# Design review: a helical minibinder against a Sordariaceae triacylglycerol lipase

## The two chains

The target is a triacylglycerol lipase from Sordariaceae, an enzyme of the class that hydrolyses fats; the sequence used may be one domain of it. The binder is a 93-residue helical minibinder.

Target sequence: MPVIVDLDAEAAPKPRILVVSLEYQECYDESVNRFLTPMTELATVQRVKKAATLTRLLTNESSEPYSAIVLTDAALTLPENLPLWEHVLSYLRRTGATAVLTGQVACFVIPDDLDDFFRVSGLPEWKAGMYQRNIVVMNEQADGIRDATHFDIGDKNGLKAAYSVKSLCLSGVKSEHRWYVPDATQEDPNLNIAARLTRSPEGRDPERVRQQAAVAYGPVGEKGRIGWVGDINTEDPSVKVILALCGLDPAKAHVEPLKPRGLRFDAAQGRFVEIED

Starting binder sequence: MEEIKKRLAELEEKVNKGEKVDEDIIFELYELIEKAGAMAKDKQLIRKIRDFSSFLDFELSFLDEKILRNIIENMIAFLQFLLRELEIEEEKQ

Computed backbone of the complex, before any changes:
């Protein structure tokens, strides 16, 4: 007689993650799904697209708290939405949840609005920084990163020690809160087209560059946390960083390789549309 | 600025003649987009410029000849849109 083992009886409940997409645009779903798909394999995910629904979910006393709240766009950085962001901050302080800014935030955020967003969050030193492609390097001394690297049981499937990314970085982030730091000295001086297009003289100064944070993770009150993933393209290594900031094991994620998006810009409409085959 | 419009027309003509496209056209178009983009004051236009910059960086990472021509066509279309929007901003001053 075979012994039946109930694998569900051994597992802790899946964490609950709230994904906030208040400025939803269908054309960006491919990019957001790059982290959303593996996230739904590892967690119970609820996505909200309306401010009123977000408010109700944050005030619902009868459900288990979310362990992470992922902002996929810049909506909560708009000055008119800062009161709603303050409701999210209260939730983080009460529950110890982590807010993660990723997806389309870095593409769309206005630097002055981002500065105000962090000031309201209790991080007045955190400011919009450099916007360029760099090799970024893991700061193994950063708060919380040792726990995330313990998820990487097979080196190649976990967090990378270094990778190339185009980021909106933050300046003013303390060293213990910088998970990934750009390092201009590791870059090939014969840069590809993308790198040559974006590099300013300031962005070539190694001392200034290494004081930036491509990925940040810092406190909100005593229990809460806030994470910043500055990657504008949601590239493969950044998917694993997003999962780790949400408290998920990045080594368990299956990430599809990036492909060209098949888009053209329509000048009359002022937006991207799909290219027909 | 009329200088930017003139140069865009010259680049469009070069591309339309079926001449071989290369990275130099991309650098020229990027410079024009950057110059025009620096004039933008409307927050929504600035966000569209950043969105296009993200698209450009992503597509260039593949470095395929088909991708290069598509990128050039997109840059031309975006610059036409950007110049039109800048004229609208200027008229509202």
């Amino acid at each position: 007689m075979p012994v039946i083992v109930d694998l569900d009886a051994e597992a802790a409940p899946k964490p609950r993650i709230l994904v906030v997409s208040l400025e939803y645009q269908e054309c960006y779903d491919e990019s957001v799904n790059r982290f959303l798909t593996p996230m739904t394999e590892l967690a119970t995910v609820q996505r909200v697209k309306k401010a009123a629904t977000l408010t109700r979910l944050l005030t619902n006393e009868s459900s288990e708290p979310y362990s992470a709240i992922v902002l996929t766009d810049a909506a909560l950085t708009l000055p008119e939405n800062l009161p709603l962001w303050e409701h999210v901050l209260s939730y983080l302080r009460r529950t110890g949840a982590t807010a993660v800014l990723t997806g389309q935030v870095a593409c769309f955020v206005i630097p002055d609005d981002l500065d105000d967003f962090f000031r309201v969050s209790g991080l007045p030193e955190w400011k919009a920084g450099m916007y360029q492609r760099n090799i970024v390097v893991m700061n193994e001394q950063a708060d919380g990163i040792r726990d995330a690297t313990h998820f990487d049981i097979g080196d190649k499937n976990g967090l990378k020690a270094a990778y190339s990314v185009k980021s909106l970085c933050l300046s003013g982030v303390k060293s213990e809160h910088r998970w990934y730091v750009p390092d201009a000295t590791q870059e090939d001086p014969n840069l590809n087209i993308a790198a040559r297009l974006t590099r300013s003289p300031e962005g070539r100064d190694p001392e200034r560059v290494r004081q930036q944070a491509a990925v940040a993770y810092g406190p909100v009150g005593e229990k809460g946390r806030i994470g910043w993933v500055g990657d504008i393209n949601t590239e493969d290594p950044s998917v694993k960083v997003i999962l780790a900031l949400c408290g998920l094991d990045p080594a368990k994620a299956h990430v599809e390789p990036l492909k060209p998006r098949g888009l053209r810009f329509d000048a009359a409409q002022g937006r991207f549309v799909e290219i027909e085959d | 600025m009329e200088e930017i419009k003139k140069r865009l027309a010259e680049l469009e003509e070069k591309v339309n003649k079926g001449e071989k496209v290369d990275e130099d056209i991309i650098f020229e178009l990027y410079e024009l987009i950057e110059k025009a983009g620096a004039m933008a004051k409307d927050k929504q236009l600035i966000r569209k410029i950043r969105d296009f910059s993200s698209f450009l960086d992503f597509e260039l990472s593949f470095l395929d000849e088909k991708i290069l021509r598509n990128i050039i066509e997109n840059m031309i279309a975006f610059l036409q849109f950007l110049l039109r929007e800048l004229e609208i901003e200027e008229e509202k001053q």

Both the structures and the binding outcomes here are computational estimates derived from predicted interfaces; nothing has been measured.

## The site

The binder's helices 2, 3 and 4 face the target. Helix 2 meets the target's Ile193, Arg196 and Leu197. Helix 3 runs past a mixed surface: Phe108, the charged residues Lys166, Arg133 and Glu235, and the loop from Leu258 to Arg261. Helix 4 lies against the strand residues Arg264 and Phe265 and the neighbouring Ala267. Each mutant below is compared with the running best, which at first is the starting design.

## Helix 4 and its leading loop, at Phe265 and Pro260

The first mutant puts glutamine in place of Phe78, a helix 4 residue whose ring rests against the target's Phe265. The change may render the binder less potent at binding the target than the running best, by a plain predicted margin, so Phe78 stays. Gln78 has no reliably placed contact in the model. A likely reason is that a polar side chain replaces an aromatic one beside an aromatic neighbour.

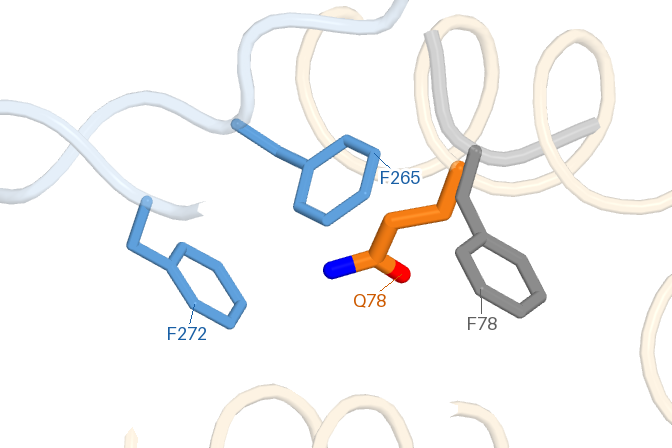
Glutamine in place of the binder's Phe78, with the old side chain in gray, the new one in orange and the target's Phe265 and Phe272 in blue. In every panel, a dashed line is a polar contact in that particular model; the text goes by what most predictions agree on, which may be fewer bonds.

The next mutant has serine in place of Phe62, in the loop before helix 4. Phe62 lies over the target's Leu258, Lys259 and Pro260. Predicted affinity class for this change: essentially unaltered, and the running best keeps Phe62. Ser62 makes only slight contact with Pro260, while the binder's Phe27 gains contact with Ile193 and its Arg50 with Phe108. Those gains may offset the loss, though the model does not prove it.

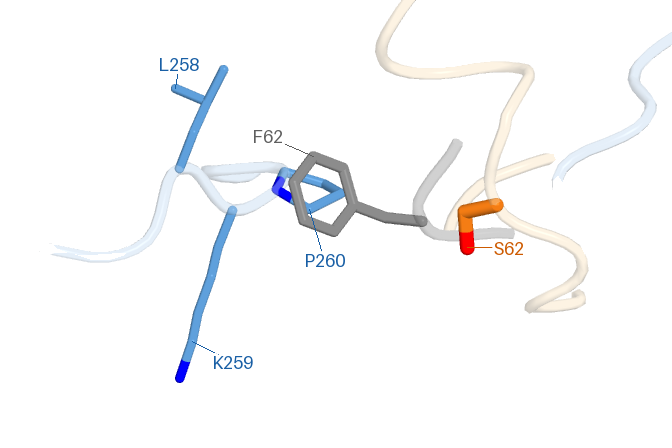
Serine in place of the binder's Phe62, near the target's Leu258, Lys259 and Pro260.

## Helix 3, from Phe108 to Lys166

Here glutamate takes the place of Arg47, which forms a salt bridge with the target's Glu23 and lies against its Phe108. Model output for the change: predicted binding about equal to the running best, which is not replaced. Glu47 loses the salt bridge and keeps a faint contact with Phe108. Reversing the charge near an acidic residue would normally look costly, so the contacts do not explain this result.

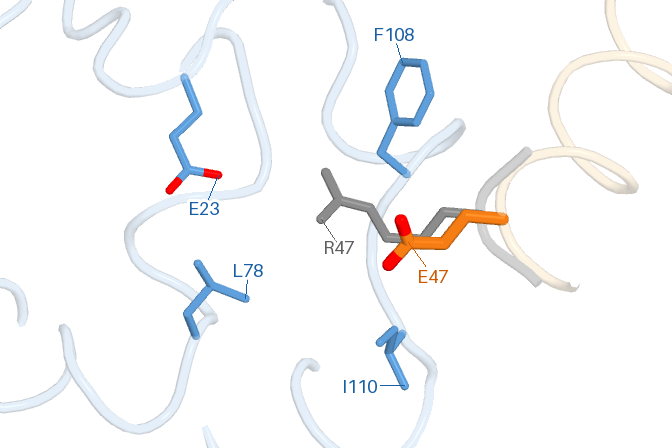
Glutamate in place of the binder's Arg47, with the target's Glu23, Leu78, Phe108 and Ile110.

The next mutant has aspartate in place of Ser53, a mid-helix residue that hydrogen-bonds to the target's Lys166. This change may render the binder far more potent at binding the target, by prediction, and Asp53 is carried forward into the running best. Asp53 forms a salt bridge with Lys166 and a hydrogen bond to Tyr131, while the binder's Phe58 loses contact with Pro260. The likely gain is a negative charge set opposite a lysine.

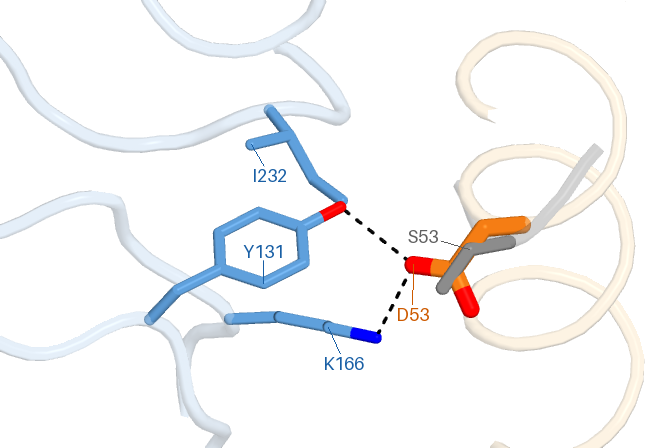
Aspartate in place of the binder's Ser53, with the target's Tyr131, Lys166 and Ile232.

## Helix 4, at Leu263

With Asp53 in place, serine is put in place of Asn70, which has light contact with the target's Leu263 and Ile275. Predicted affinity class: unaltered, or close to it, and Asn70 is kept. Ser70 has no lasting contact with the target, and the binder's Ile67 loses its contact with Pro260. Asn70 contributes little in this version of the interface, which may be why its loss costs little.

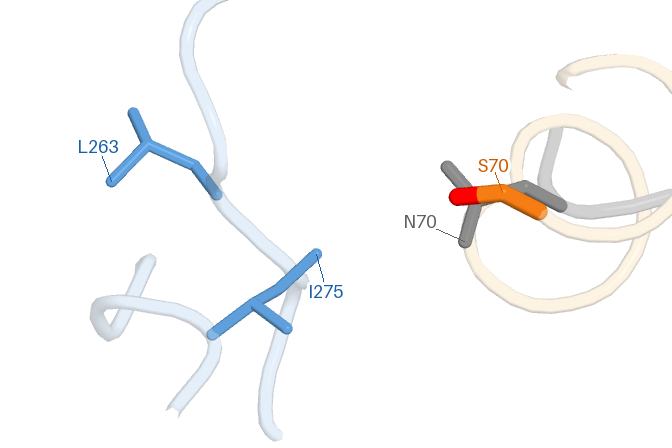
Serine in place of the binder's Asn70, near the target's Leu263 and Ile275.

## Helix 3, at Cys107 and Tyr131

This mutant combines alanine in place of Arg47 with proline in place of Arg50. Arg47 bridges to the target's Glu23 and touches Phe108; Arg50 lies against Cys107, Phe108 and Tyr131. Model output for the pair: strongly impaired predicted binding, and neither change is kept. Neither new residue is placed with confidence. Proline generally disrupts a helix, a plausible cause, but the pair alone cannot divide the blame.

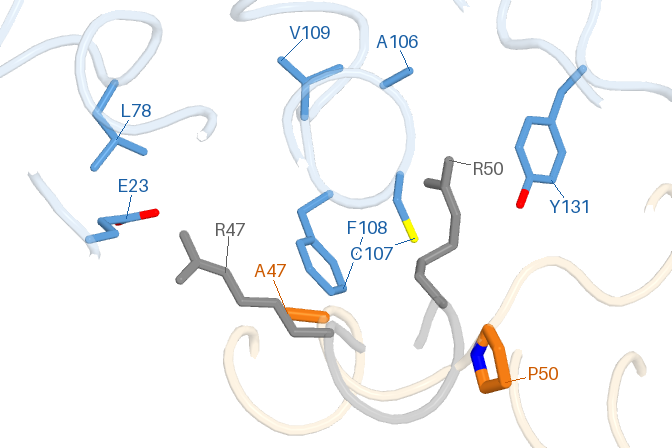
Proline in place of the binder's Arg50 and alanine in place of Arg47, laid onto the earlier design's pose, with the target's Glu23, Leu78, Ala106, Cys107, Phe108, Val109 and Tyr131.

Next, methionine alone takes the place of Arg50, with the same contacts at stake: Cys107, Phe108 and Tyr131. The change may render the binder far less potent than the running best, by prediction, so Arg50 remains. Met50 only grazes Cys107 and Val109. Nearby, the binder's Asp51 loses contact with Tyr28, and Ser54 loses its hydrogen bond to Asn233. Methionine lacks arginine's charge and hydrogen-bonding capacity, which this spot appears to need.

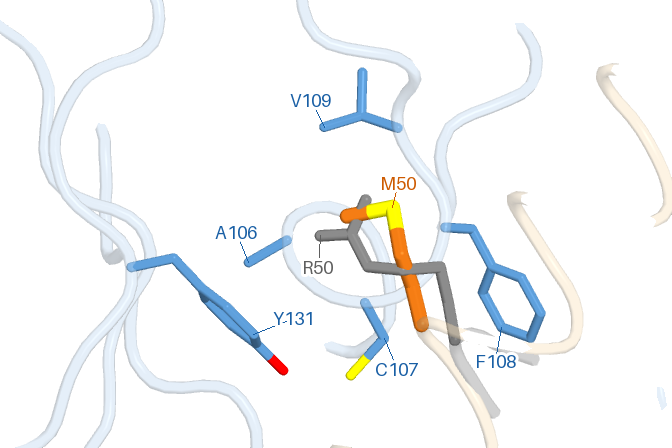
Methionine in place of the binder's Arg50, with the target's Ala106, Cys107, Phe108, Val109 and Tyr131.

## The charged centre and the Ile193 edge

Glutamate now takes the place of Asp57. The aspartate forms a salt bridge with the target's Arg133, touches Lys166 and hydrogen-bonds to Asn233, with the like-charged Glu235 close by. Predicted affinity class: compromised, by a plain margin, and Asp57 stays. Glu57 keeps the Arg133 bridge and the Lys166 contact and reaches Ile232, but the hydrogen bond to Asn233 is gone. The extra length probably fits this spot less well, even with the charge preserved.

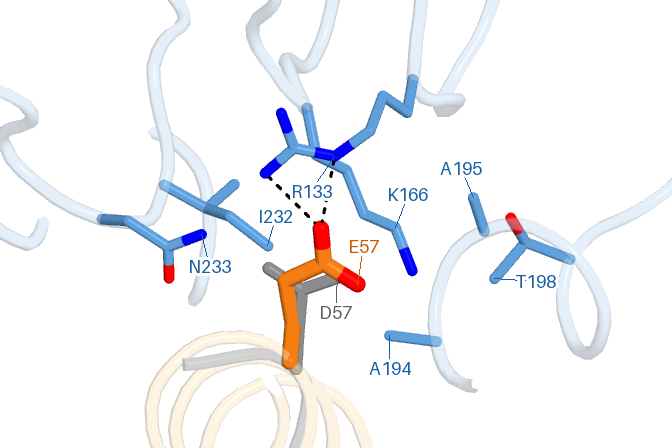
Glutamate in place of the binder's Asp57, with the target's Arg133, Lys166, Ala194, Ala195, Thr198, Ile232 and Asn233.

The following mutant pairs asparagine in place of Glu23 with leucine in place of Ile67. The binder's Glu23, on helix 2, touches the target's Ile193 and bridges to its Arg196; Ile67, on helix 4, sits against Pro260. Model output for the pair: predicted binding roughly unaltered, with neither change carried forward. Asn23 still touches Ile193 but loses the bridge, Leu67 still meets Pro260, and the binder's Leu60 loses contact with Ala194. The persistence of both nonpolar contacts may help explain the level result, though the separate effects are unknown.

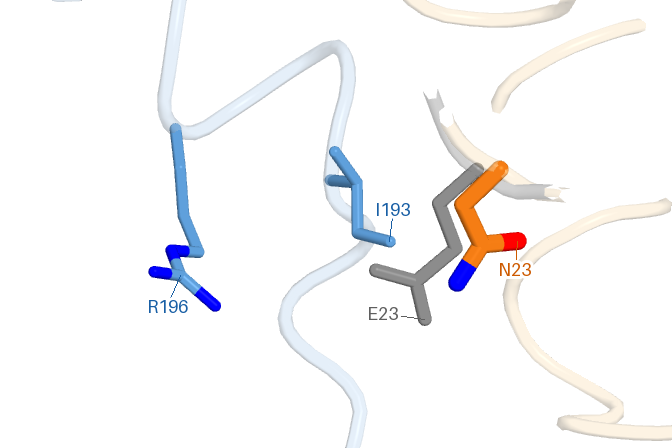
Asparagine in place of the binder's Glu23, near the target's Ile193 and Arg196.

Another double mutant has tyrosine in place of Asp57 and valine in place of Phe81. Asp57 holds the polar contacts with Arg133, Lys166 and Asn233 just described; Phe81, on helix 4, rests on Phe265, Ala267 and Gly270. Together these changes may render the binder far less potent at binding the target, by prediction, and both are dropped. Tyr57 touches Ala194, Asn233 and Glu235 and hydrogen-bonds to Glu235, but has no bridge to Arg133. Val81 keeps its predecessor's contact partners. Elsewhere, the binder's Leu63 gains Ile193, while Lys48 loses its hydrogen bond to Gly270's backbone. The lost negative charge is a likely contributor, but the pair does not isolate it.

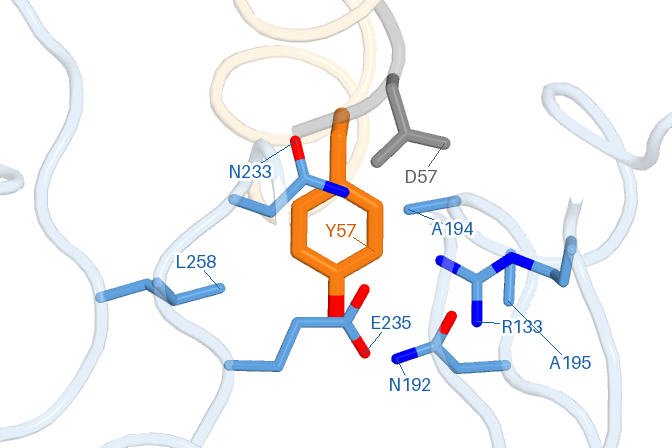
Tyrosine in place of the binder's Asp57, with the target's Arg133, Asn192, Ala194, Ala195, Asn233, Glu235 and Leu258.

## From Asn233 to the Leu258 loop

This mutant puts aspartate in place of Phe58 and tyrosine in place of Ile67. Phe58, on helix 3, lies over the target's Asn233, Leu258, Lys259 and Arg261; Ile67 touches Pro260. Predicted affinity class for the pair: compromised, plainly but not drastically, and neither change is kept. Asp58 makes slight contact with the same residues, and Tyr67 has no stable one. The binder's Phe52 gains Phe265 and Asp53 gains contact with Tyr131, while Glu59 loses Pro260. Replacing a broad aromatic ring with a small acid probably weakens coverage here, although Tyr67 may share the cost.

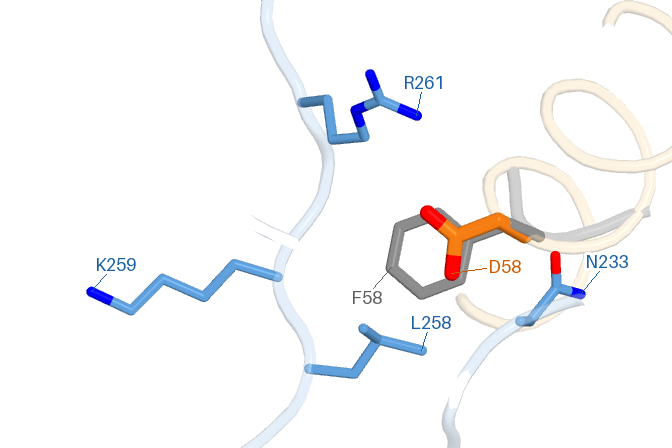
Aspartate in place of the binder's Phe58, with the target's Asn233, Leu258, Lys259 and Arg261.

Next come alanine in place of Ser54 and lysine in place of Ser61, both on helix 3. Ser54 hydrogen-bonds to Ile232's backbone and to Asn233; Ser61 has no settled contact with the target. Model output for the pair: improved predicted binding, by a plain margin, and both changes join the running best. Ala54 touches Ile232 and hydrogen-bonds to Asn233 through its own backbone. Lys61 forms a salt bridge with Glu235 and touches Leu258, despite the like-charged Arg133 nearby. Asp53 also gains contact with Tyr131 and Phe55 with Leu263, while Glu59 loses Pro260. The new opposite-charge pairing is a reasonable explanation, but the two changes are not separated.

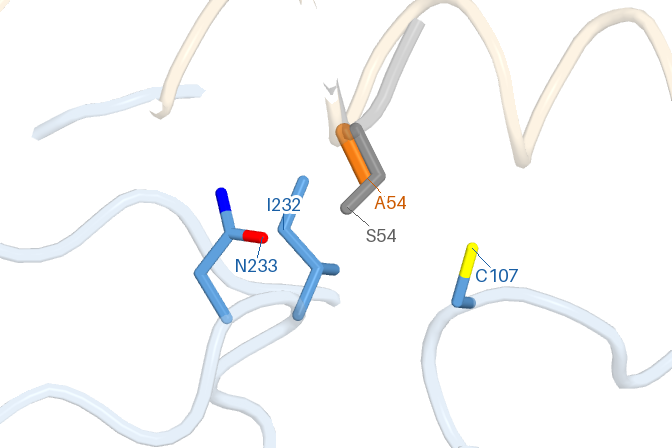
Alanine in place of the binder's Ser54, with the target's Cys107, Ile232 and Asn233.

## Phe265 and Arg133, on the updated binder

Glutamate takes the place of Phe81, whose ring covers the target's Phe265, Ala267 and Gly270. This change may render the binder far less potent at binding the target, by prediction, so Phe81 is retained. Glu81 still touches Phe265 but not Ala267 or Gly270, and the binder's Lys48 and Arg84 lose hydrogen bonds to the backbones of Gly270 and Ala267. A charged side chain is likely a poor match for this largely nonpolar surface.

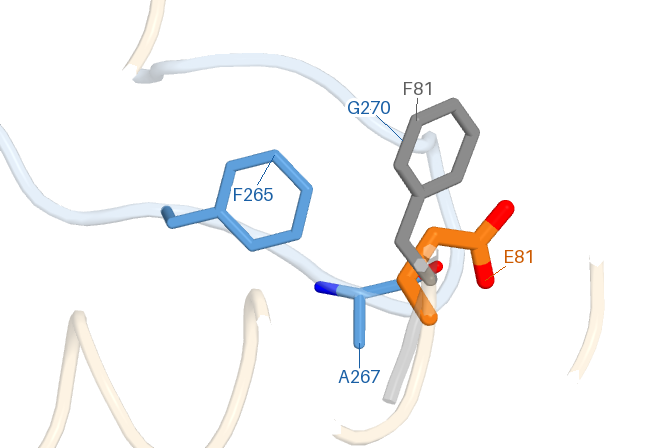
Glutamate in place of the binder's Phe81, with the target's Phe265, Ala267 and Gly270.

Glutamine then takes the place of Asp57. In the running best, Asp57 bridges to Arg133, touches Lys166 and hydrogen-bonds to Asn192 and Asn233, with Glu235 nearby. Predicted affinity class: severely compromised, and the aspartate stays. Gln57 touches Lys166 and Ala194, with neither the salt bridge nor the hydrogen bonds. Glutamine is close to glutamate in size but uncharged, so the missing charge is the probable main loss.

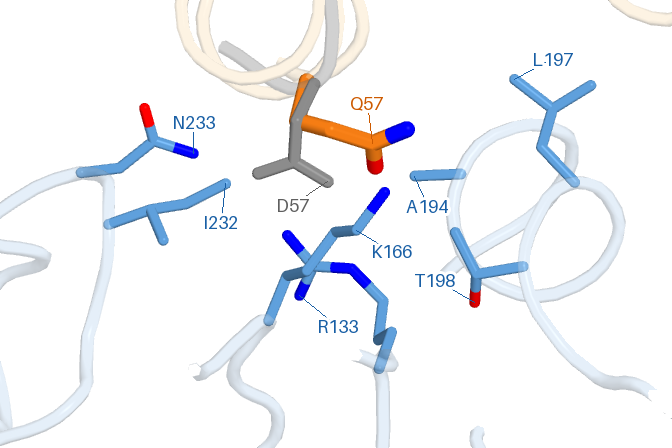
Glutamine in place of the binder's Asp57, with the target's Arg133, Lys166, Ala194, Leu197, Thr198, Ile232 and Asn233.

## The Phe272 strand and the end of helix 2

Tyrosine is placed where Phe55 sits on helix 3, against the target's Leu263 and Phe272. Model output for this change: improved predicted binding, by a plain margin, and Tyr55 enters the running best. Tyr55 keeps both of those contacts. On helix 4, the binder's Asn70 and Asn74 gain hydrogen bonds to Leu263's backbone, and Asn74 also touches Phe265; Phe58 loses Lys259. The aromatic contact survives and the neighbours gain polar ones, which may account for the improvement, though the contacts do not show how the tyrosine brings this about.

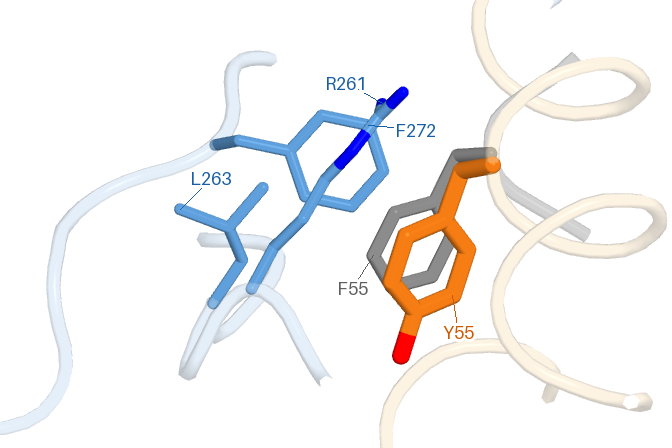
Tyrosine in place of the binder's Phe55, with the target's Arg261, Leu263 and Phe272.

The next mutant joins glutamine in place of Lys43 with tyrosine in place of Phe52. Lys43 lies against the target's Ile110, and Phe52 against its Phe272. The pair may render the binder less potent than the running best, by a plain predicted margin, and neither change is kept. Gln43 has a weaker hold on Ile110, Tyr52 still meets Phe272, and Phe58 regains Lys259. Gln43's weaker contact may contribute, but the contacts leave the result largely unexplained.

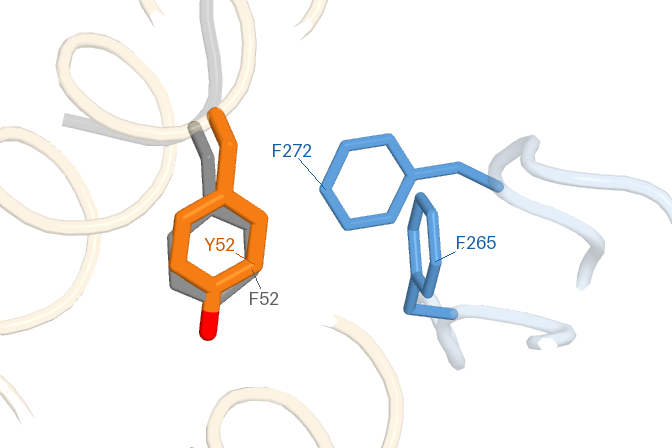
Tyrosine in place of the binder's Phe52, near the target's Phe265 and Phe272.

Finally, serine replaces Gly37 on helix 2, a residue with no settled contact with the target. Predicted affinity class: unaltered, near enough, and Gly37 stays. Ser37 makes no settled contact either, though the binder's Arg84 gains a hydrogen bond to Ala268's backbone. A small change away from the interface plausibly has little effect.

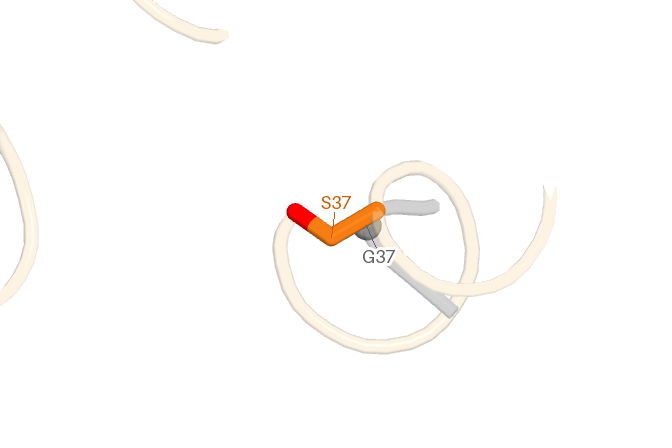
Serine in place of the binder's Gly37, with no target residue close enough to be drawn.

## The overall best

The best design is the one reached with tyrosine at position 55. It carries Asp53, Ala54, Tyr55 and Lys61, and its predicted binding is far better than that of the starting design.

Final binder sequence: MEEIKKRLAELEEKVNKGEKVDEDIIFELYELIEKAGAMAKDKQLIRKIRDFDAYLDFELKFLDEKILRNIIENMIAFLQFLLRELEIEEEKQ

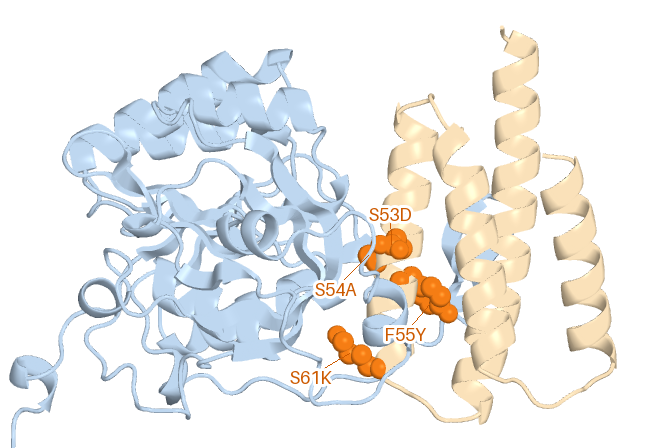
The whole final complex, with the target in pale blue, the binder in pale orange and the side chains that differ from the start as orange spheres.

## What this target wants from a binder

The predictions favor matching charges along the middle of helix 3. Position 53 wants an acid facing the target's Lys166. Position 57 wants aspartate specifically: glutamate keeps the charge yet ranks worse, and uncharged glutamine ranks far worse. Position 50 wants arginine; methionine alone is heavily penalized. Lysine at 61, facing Glu235, looks useful, but it was tested only together with alanine at 54.

Against Phe265 and its neighbours, the predictions favor aromatic side chains at 78 and 81, and disfavor glutamine at the first and glutamate at the second. Position 55 also suits an aromatic, with tyrosine preferred to phenylalanine. That preference should not be extended to position 52, where tyrosine was tried only alongside a change at 43 and the pair ranked worse. An aromatic at 58 seems sensible over the Leu258 loop, though its one test was also paired.

Some contacts appear less critical. Serine at 62 and glutamate at 47 each leave the prediction about level, as did serine at 70 before Tyr55 was present; Asn70 has since gained a hydrogen bond, so that tolerance may no longer hold. Above all, the predictions advise against removing the charge at 50 or 57, or placing one at 81.